A binder for this site on the DUF2188 domain-containing protein from Luteibacter faces a mixed chemical problem. Leucines and valines on a helix and neighboring strands lie among acidic, basic and other polar groups, so covering the greasy surface also means accommodating atoms that need water or a hydrogen-bond partner.

The target sequence is: MAQVRIYVMYPAHNTRTWHVSINGRDGESYTDGLVALHAACERARVMEEMGDDVTVMQEDAAGAWHIVRE

The starting design, a helical minibinder of 94 residues, is: SKRKEKIKKIIEALKKKYILGEEVEEKFSDEEIPEVSQNLSPEEYEEVMKVLLAVLKIKKESEYRRKIAIELLKSKSENLRKMAIYNLIIELLN

In silico complex, binder last:
Amino acid sequence: MAQVRIYVMYPAHNTRTWHVSINGRDGESYTDGLVALHAACERARVMEEMGDDVTVMQEDAAGAWHIVRE
Amino acid sequence: SKRKEKIKKIIEALKKKYILGEEVEEKFSDEEIPEVSQNLSPEEYEEVMKVLLAVLKIKKESEYRRKIAIELLKSKSENLRKMAIYNLIIELLN
């Protein structure tokens, strides 16, 4: 069992690209925040089935982080 | 309050733009939407959900994205539903 944090990061300036990061390692990128959120939650589900303890968080446009799954 | 007025304006903009098919002149900054979408009263939440689900039926978009949006909006997780609302409002109005 491992502790895993998945981050959905709000786009950097002048981009429309959400980045999904798993424990600080870059994962996939998406041009749609809703699709990025869904992909992060699907990854979390798979990892939980393998015995990991997973938290998913999404960064909003104001820079605040929200726990969306734990 | 400012928050209540903002949510009313967001709901009206969604209805006007997507349900009535009219132009919306009101602009919303990305930064002001999180405060609104994350702090909905139960009554505001029900109205927003009703509007968003209606927009998803009408708006022409890929079946894949519509399915994902509905799945997330109907999640058993309150936190996930709130973030889905946030992401949808951002996409629909910006």
């Amino acid at each position: 069992m491992a502790q895993v944090r998945i981050y959905v990061m709000y786009p950097a300036h002048n981009t429309r690209t959400w980045h999904v990061s798993i424990n600080g390692r870059d994962g996939e990128s998406y041009t749609d925040g809703l699709v990025a959120l869904h992909a992060a939650c699907e990854r979390a589900r798979v990892m939980e089935e393998m015995g990991d303890d997973v938290t998913v968080m999404q960064e909003d446009a104001a820079g605040a982080w929200h726990i969306v799954r734990e | 309050s400012k928050r209540k007025e903002k949510i009313k304006k967001i709901i009206e903009a969604l209805k006007k733009k997507y349900i009535l098919g009219e132009e919306v002149e009101e602009k919303f900054s990305d930064e002001e939407i999180p405060e609104v979408s994350q702090n909905l009263s139960p009554e505001e939440y029900e109205e927003v959900m009703k509007v968003l689900l209606a927009v998803l039926k009408i708006k022409k978009e890929s079946e894949y994205r519509r399915k994902i949006a509905i799945e997330l909006l109907k999640s058993k997780s309150e936190n996930l539903r709130k973030m889905a609302i946030y992401n949808l409002i951002i996409e629909l109005l910006n």

All structures and binding effects here are computed predictions, not measurements. Each round mutates the parent sequence, meaning the best binder design so far.

## Round 1

Q: Binder Leu72 rests against target Leu34 and His38, while binder Asn87 touches target Gly33 and Leu34 and hydrogen-bonds to Gln58. What does Leu72Gln + Asn87Ser do?

A: The pair is expected to hurt badly, and no reliable bound arrangement emerges. Lost hydrophobic cover or a lost hydrogen bond could be responsible, but the mutations cannot be judged separately.

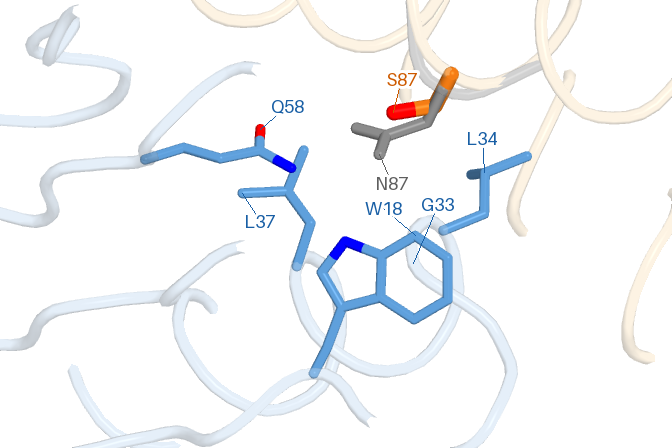
Asn87Ser is shown with the old side chain gray, the new one orange, and target residues including Leu34 and Gln58 blue. The close-ups each come from a single predicted structure, whose polar contacts are dashed; only those that persist from model to model count as bonds in the text.

## Round 2

Q: Met83, in the binder's fifth helix, lies against target strand residues Gln58, His66 and Val68. How does Met83Asn fare?

A: Little change is expected, and the parent sequence stays. Asparagine still touches target Val68 and hydrogen-bonds to Gln58 and the Ile67 backbone, while binder Asn79 loses its bond to that backbone. Gains and losses may cancel.

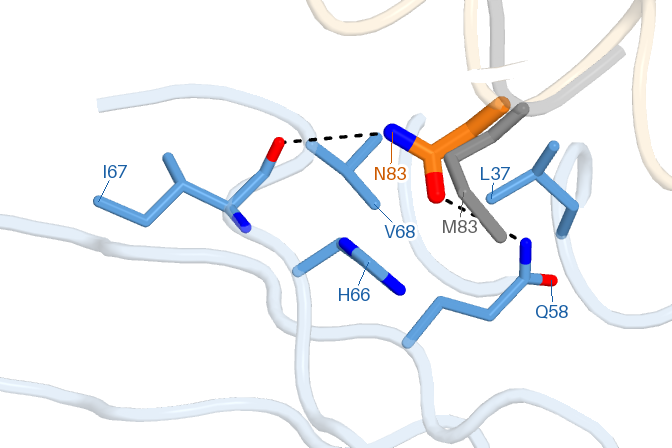
Met83Asn appears with target Gln58, Ile67 and Val68.

## Round 3

Q: Arg65, in the binder's fourth helix, forms a salt bridge with target Asp32. What follows from Arg65Tyr?

A: It is expected to help greatly and joins the parent sequence. Tyrosine hydrogen-bonds to target Asp32 and lies against Asp32, Leu34 and Val35. The ring probably suits this boundary between polar and greasy surface because it can serve both.

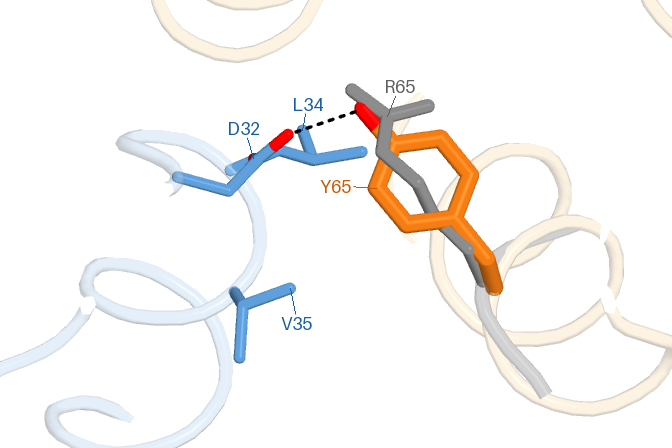
Arg65Tyr is shown beside target Asp32, Leu34 and Val35.

## Round 4

Q: Ile7, in the binder's first helix, has no lasting target contact, and its loop residue Ser77 only grazes target Val68. What about Ile7Leu + Ser77Arg?

A: Together they are expected to help, and both are kept. Arg77 lies against target Arg69 despite their shared charge, and binder Leu72 and Leu80 gain contact with target Leu37 and Val68, respectively. Added packing may outweigh repulsion, though neither mutation can take sole credit.

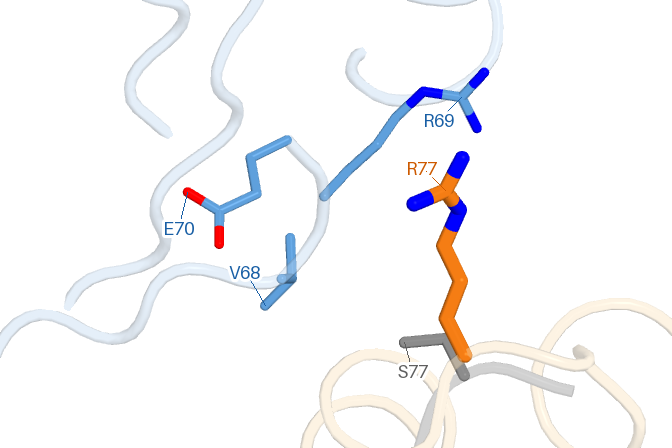
Ser77Arg appears with target Val68, Arg69 and Glu70.

## Round 5

Q: Glu78, in the binder's fifth helix, makes no stable contact with the target. Does reversing its charge with Glu78Lys matter?

A: No real difference is predicted, so it is not adopted. Lysine also finds no target partner, which may explain the indifference.

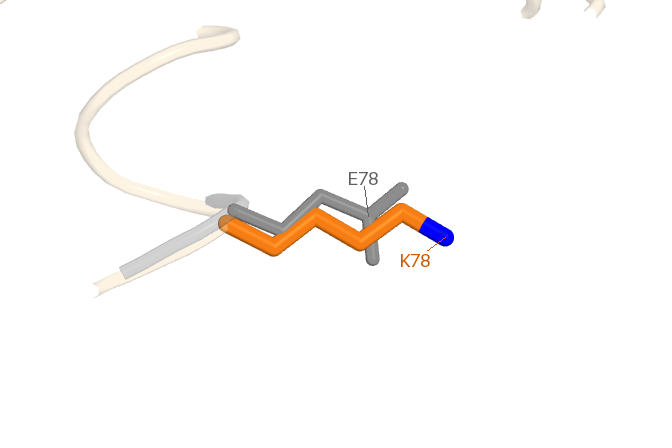
Glu78Lys is shown with no target residue close enough to draw.

## Round 6

Q: Binder Lys59 sits in a loop, without a regular target contact. What does Lys59Leu do?

A: This mutation is expected to help and is carried forward. Leucine does not engage the target either. Elsewhere, binder Glu91 gains a salt bridge to target Arg16 and some packing is lost, so any benefit seems indirect.

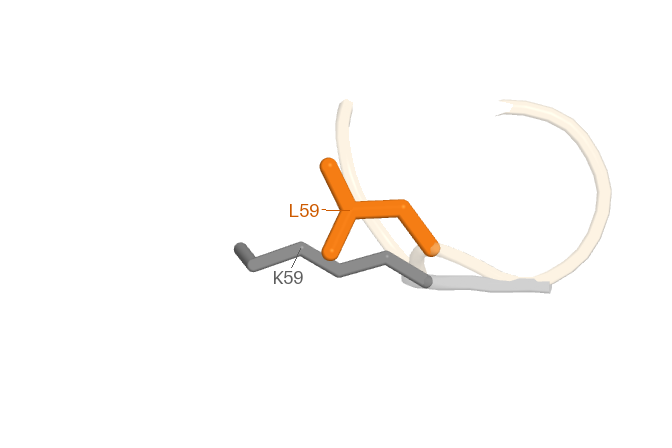
Lys59Leu is shown with no target residue within drawing range.

## Round 7

Q: Binder Glu71 sits near the similarly charged target Glu42, and binder Asn87 hydrogen-bonds to target Gln58. How does Glu71Asn + Asn87Phe compare?

A: It is expected to hurt greatly and is dropped. Asn71 has no consistent partner, while Phe87 touches target Trp18, Gly33, Leu34, Leu37 and Gln58 without the hydrogen bond. Broader contact may not repay that loss, though either mutation could contribute.

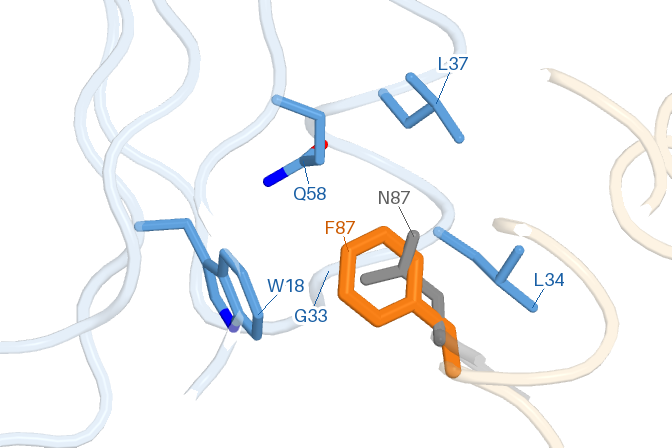
Asn87Phe appears among target Trp18, Leu34, Leu37 and Gln58.

## Round 8

Q: Binder Tyr65 contacts target Asp32, Leu34 and Val35. What happens with Tyr65Arg in the current parent sequence?

A: The reversal is expected to hurt sharply, so tyrosine stays. Arginine recovers the salt bridge to target Asp32 but gives up Leu34 and Val35, suggesting that hydrophobic cover is worth more here than charge pairing.

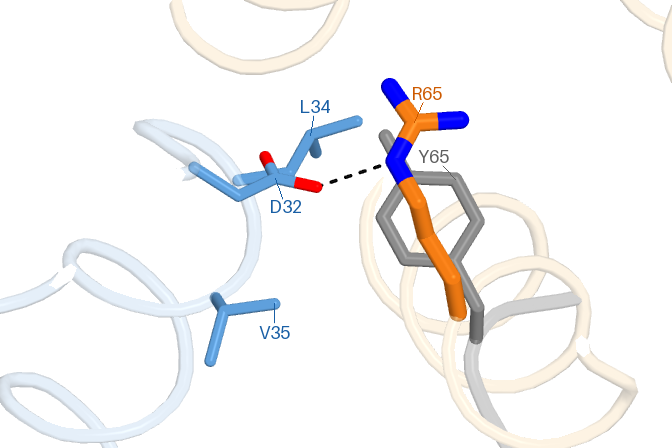
Tyr65Arg is shown with target Asp32, Leu34 and Val35.

## Round 9

Q: Glu31, in the binder's second helix, brushes target loop residues Ala61 and Ala62. What comes of Glu31Phe?

A: It is expected to hurt, and glutamate remains. The ring settles against target Ala62, so the contacts offer no clear explanation. Perhaps an alanine is too small to shield much of a phenylalanine from water.

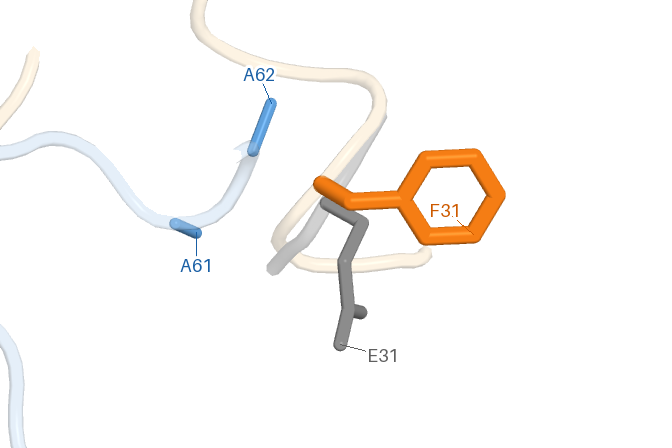
Glu31Phe appears beside target Ala61 and Ala62.

## Round 10

Q: Binder Glu71 and Arg77 each face a like charge, target Glu42 and Arg69 respectively. What does Glu71Ser + Arg77His do?

A: The combination is expected to hurt severely and is discarded. Ser71 makes no stable contact, and His77 only skims target Val68 and Arg69. Lost arginine packing may contribute, but its share is unknown.

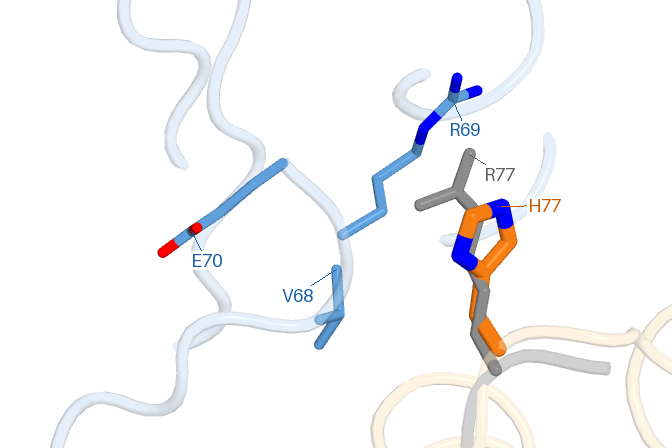
Arg77His is shown near target Val68, Arg69 and Glu70.

## Round 11

Q: Tyr86, in the binder's fifth helix, leans on target Asp60 and hydrogen-bonds to the Ala61 backbone. How does Tyr86Val fare?

A: Valine is expected to hurt a great deal and is not kept. Both contacts disappear, probably because it is too short to reach and has no hydroxyl.

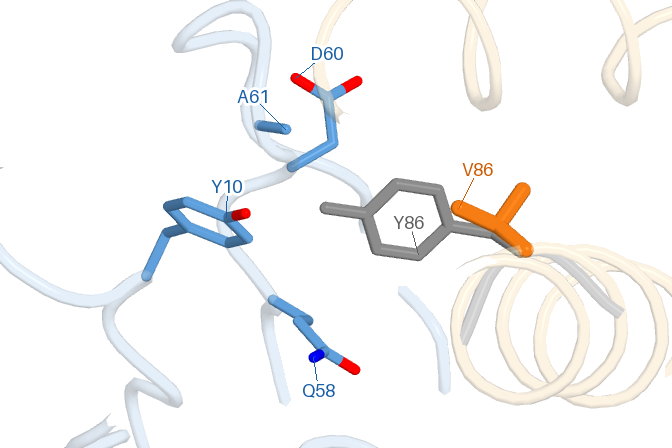
Tyr86Val appears with target Tyr10, Gln58, Asp60 and Ala61.

## Round 12

Q: Binder Leu80 touches target Leu37, Cys41 and Val68. Binder Glu91 pairs with target Arg16, touches Asp32 and hydrogen-bonds to the Gly33 backbone. What about Leu80Phe + Glu91Asp?

A: These are expected to hurt greatly, leaving the parent sequence unchanged. Phe80 trades target Leu37 for Arg69. Asp91 bonds to the target backbone at Gly33 and Leu34 but loses the salt bridge. Either change could be costly.

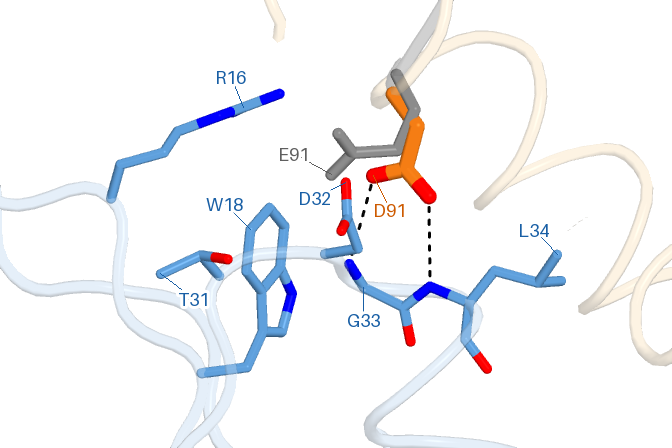
Glu91Asp is shown with target Arg16, Asp32, Gly33 and Leu34.

## Round 13

Q: Binder Leu80 spans the target's helix and strand, from Leu37 and Cys41 to Val68. What does Leu80Phe do alone?

A: It too is expected to hurt greatly and is rejected. The ring again contacts target Cys41, Val68 and Arg69 but misses Leu37, suggesting a space shaped for leucine. This could account for the previous result, leaving the effect of Glu91Asp unknown.

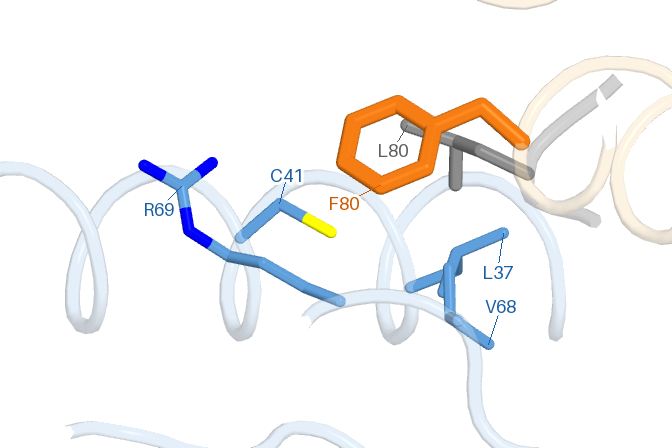
Leu80Phe appears among target Leu37, Cys41, Val68 and Arg69.

## Round 14

Q: Asp30, in the binder's second helix, hydrogen-bonds to target Tyr10 and forms a salt bridge with Arg16. Does Asp30Glu change anything?

A: The prediction is essentially unchanged, and aspartate stays. Glutamate makes the same interactions, so the site apparently accepts either length of acid.

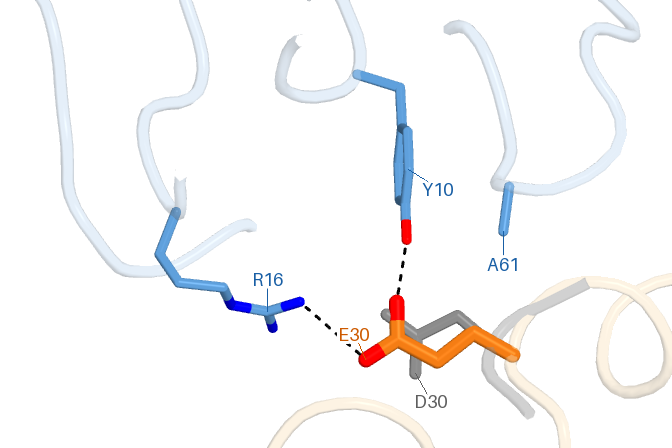
Asp30Glu is shown with target Tyr10, Arg16 and Ala61.

## Round 15

Q: Glu71, in the binder's fourth helix, still faces target Glu42. How does Glu71Asn fare by itself?

A: It is expected to hurt and is left out. Asparagine finds no lasting partner, and binder Ile68 shifts from target Val35 to Leu34. These contacts do not clearly explain why removing an apparent repulsion is unfavorable.

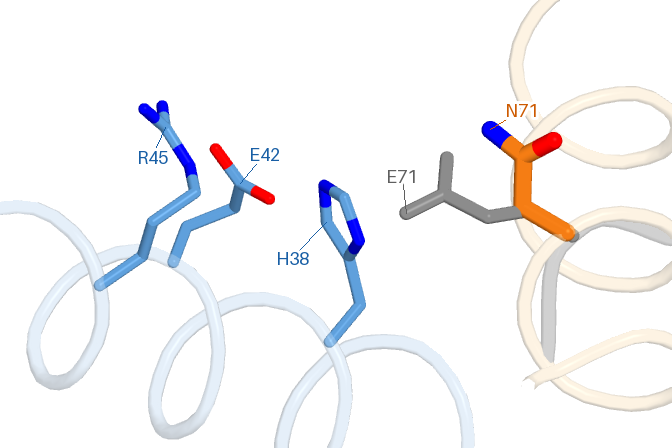
Glu71Asn appears near target His38, Glu42 and Arg45.

## Round 16

Q: Binder Tyr64 grazes target His38, while binder Glu91 engages target Arg16, Asp32 and Gly33. What follows from Tyr64Gln + Glu91Arg?

A: The pair is expected to make little difference and is not adopted. Gln64 has no regular contact, and Arg91 replaces the glutamate's interactions with a salt bridge to target Asp32. One charge pair may substitute for another, unless the mutations offset each other.

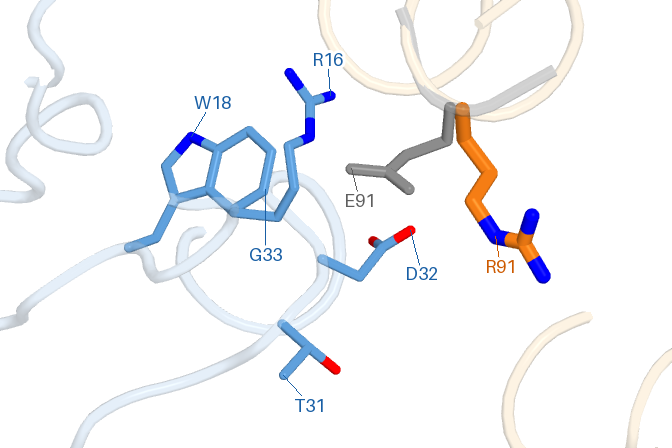
Glu91Arg is shown with target Arg16, Asp32 and Gly33.

## Round 17

Q: Binder Ile68 rests on target Val35 and His38, and binder Met83 on target Gln58, His66 and Val68. What does Ile68Leu + Met83Tyr do?

A: It is expected to hurt badly, so neither is kept. Leu68 adds target Leu34, and Tyr83 adds a hydrogen bond to target His66, which loses contact with binder Gln38. The ring might crowd this area, but neither mutation is isolated.

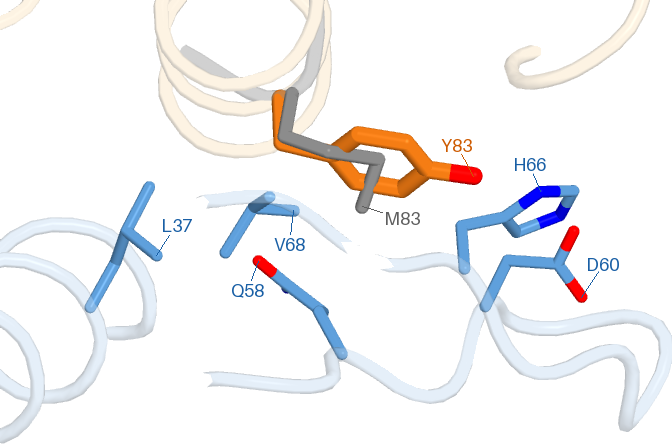
Met83Tyr appears with target Gln58, His66 and Val68.

## Round 18

Q: Asn87, in the binder's fifth helix, touches target Gly33 and Leu34 and bonds to Gln58. How does the similarly sized replacement Asn87Leu compare?

A: Leucine is expected to hurt severely, and asparagine remains. It touches target Trp18, Leu34 and Leu37 but cannot hydrogen-bond to Gln58, and binder Glu91 loses its salt bridge. A well-placed polar group probably matters more here than extra greasy contact, consistent with the earlier serine and phenylalanine variants.

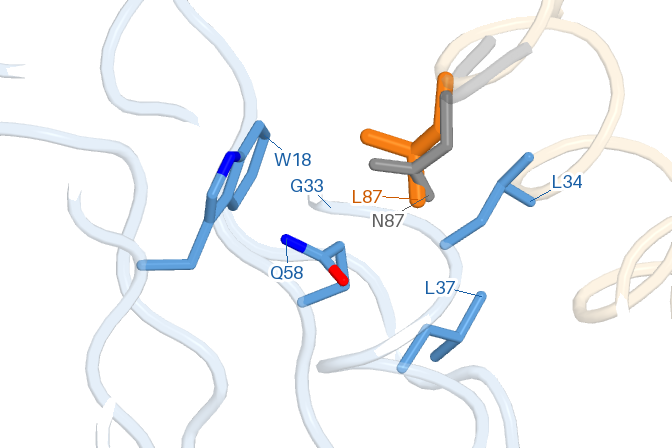
Asn87Leu is shown among target Trp18, Leu34, Leu37 and Gln58.

## Round 19

Q: Binder Tyr86 reaches target Asp60 and the Ala61 backbone. What happens with Tyr86Leu?

A: This is expected to hurt greatly and is set aside. No dependable bound structure emerges, so new contacts cannot be read. As with valine, the likely cause is the loss of tyrosine's reach and hydroxyl.

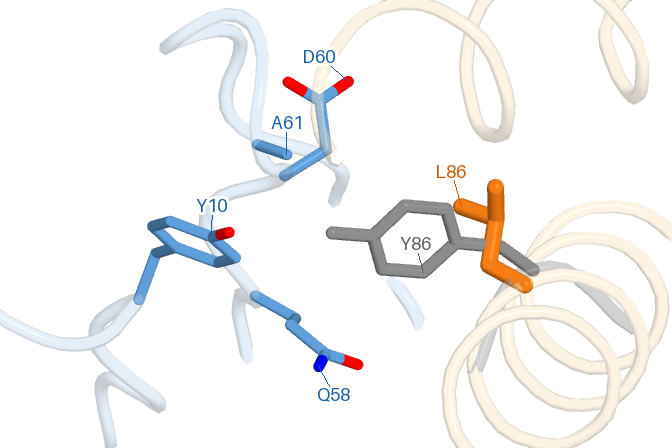
Tyr86Leu is laid onto the earlier design's pose, beside target Tyr10, Gln58, Asp60 and Ala61.

## What the predictions favor

The best design carries Ile7Leu + Lys59Leu + Arg65Tyr + Ser77Arg and is predicted to be far better than the start.

Its sequence is: SKRKEKLKKIIEALKKKYILGEEVEEKFSDEEIPEVSQNLSPEEYEEVMKVLLAVLKILKESEYYRKIAIELLKSKRENLRKMAIYNLIIELLN

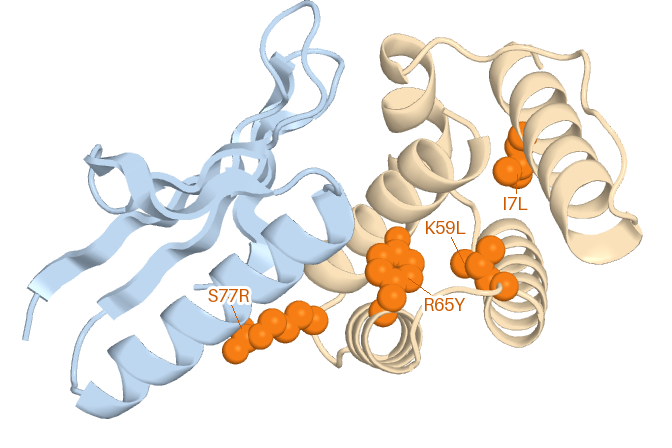
The final complex shows the target in pale blue, the binder in pale orange, and side chains that differ from the start as orange spheres.

The binder's fourth and fifth helices carry most of the modelled interface. The predictions favor tyrosine at binder position 65, covering target Leu34 and Val35 while bonding to Asp32, and leucine at 80, against target Leu37, Cys41 and Val68. They also favor binder Tyr86 and Asn87, which hydrogen-bond to the target's Ala61 backbone and Gln58, respectively. Binder Ile68, Leu72 and Leu88 add hydrophobic contact along the target helix, though none is tested alone.

Elsewhere on the binder, the predictions favor Leu59, Glu71 and the pairing of Leu7 with Arg77, for less certain reasons. Position 30 accepts either acid, 78 either charge, and 83 methionine or asparagine.

The choices to avoid in the binder are arginine at 65, phenylalanine at 31 or 80, asparagine at 71, and aliphatic replacements at 86 or 87. Overall, the predictions favor closely fitted hydrophobic packing that preserves the hydrogen bonds beside it.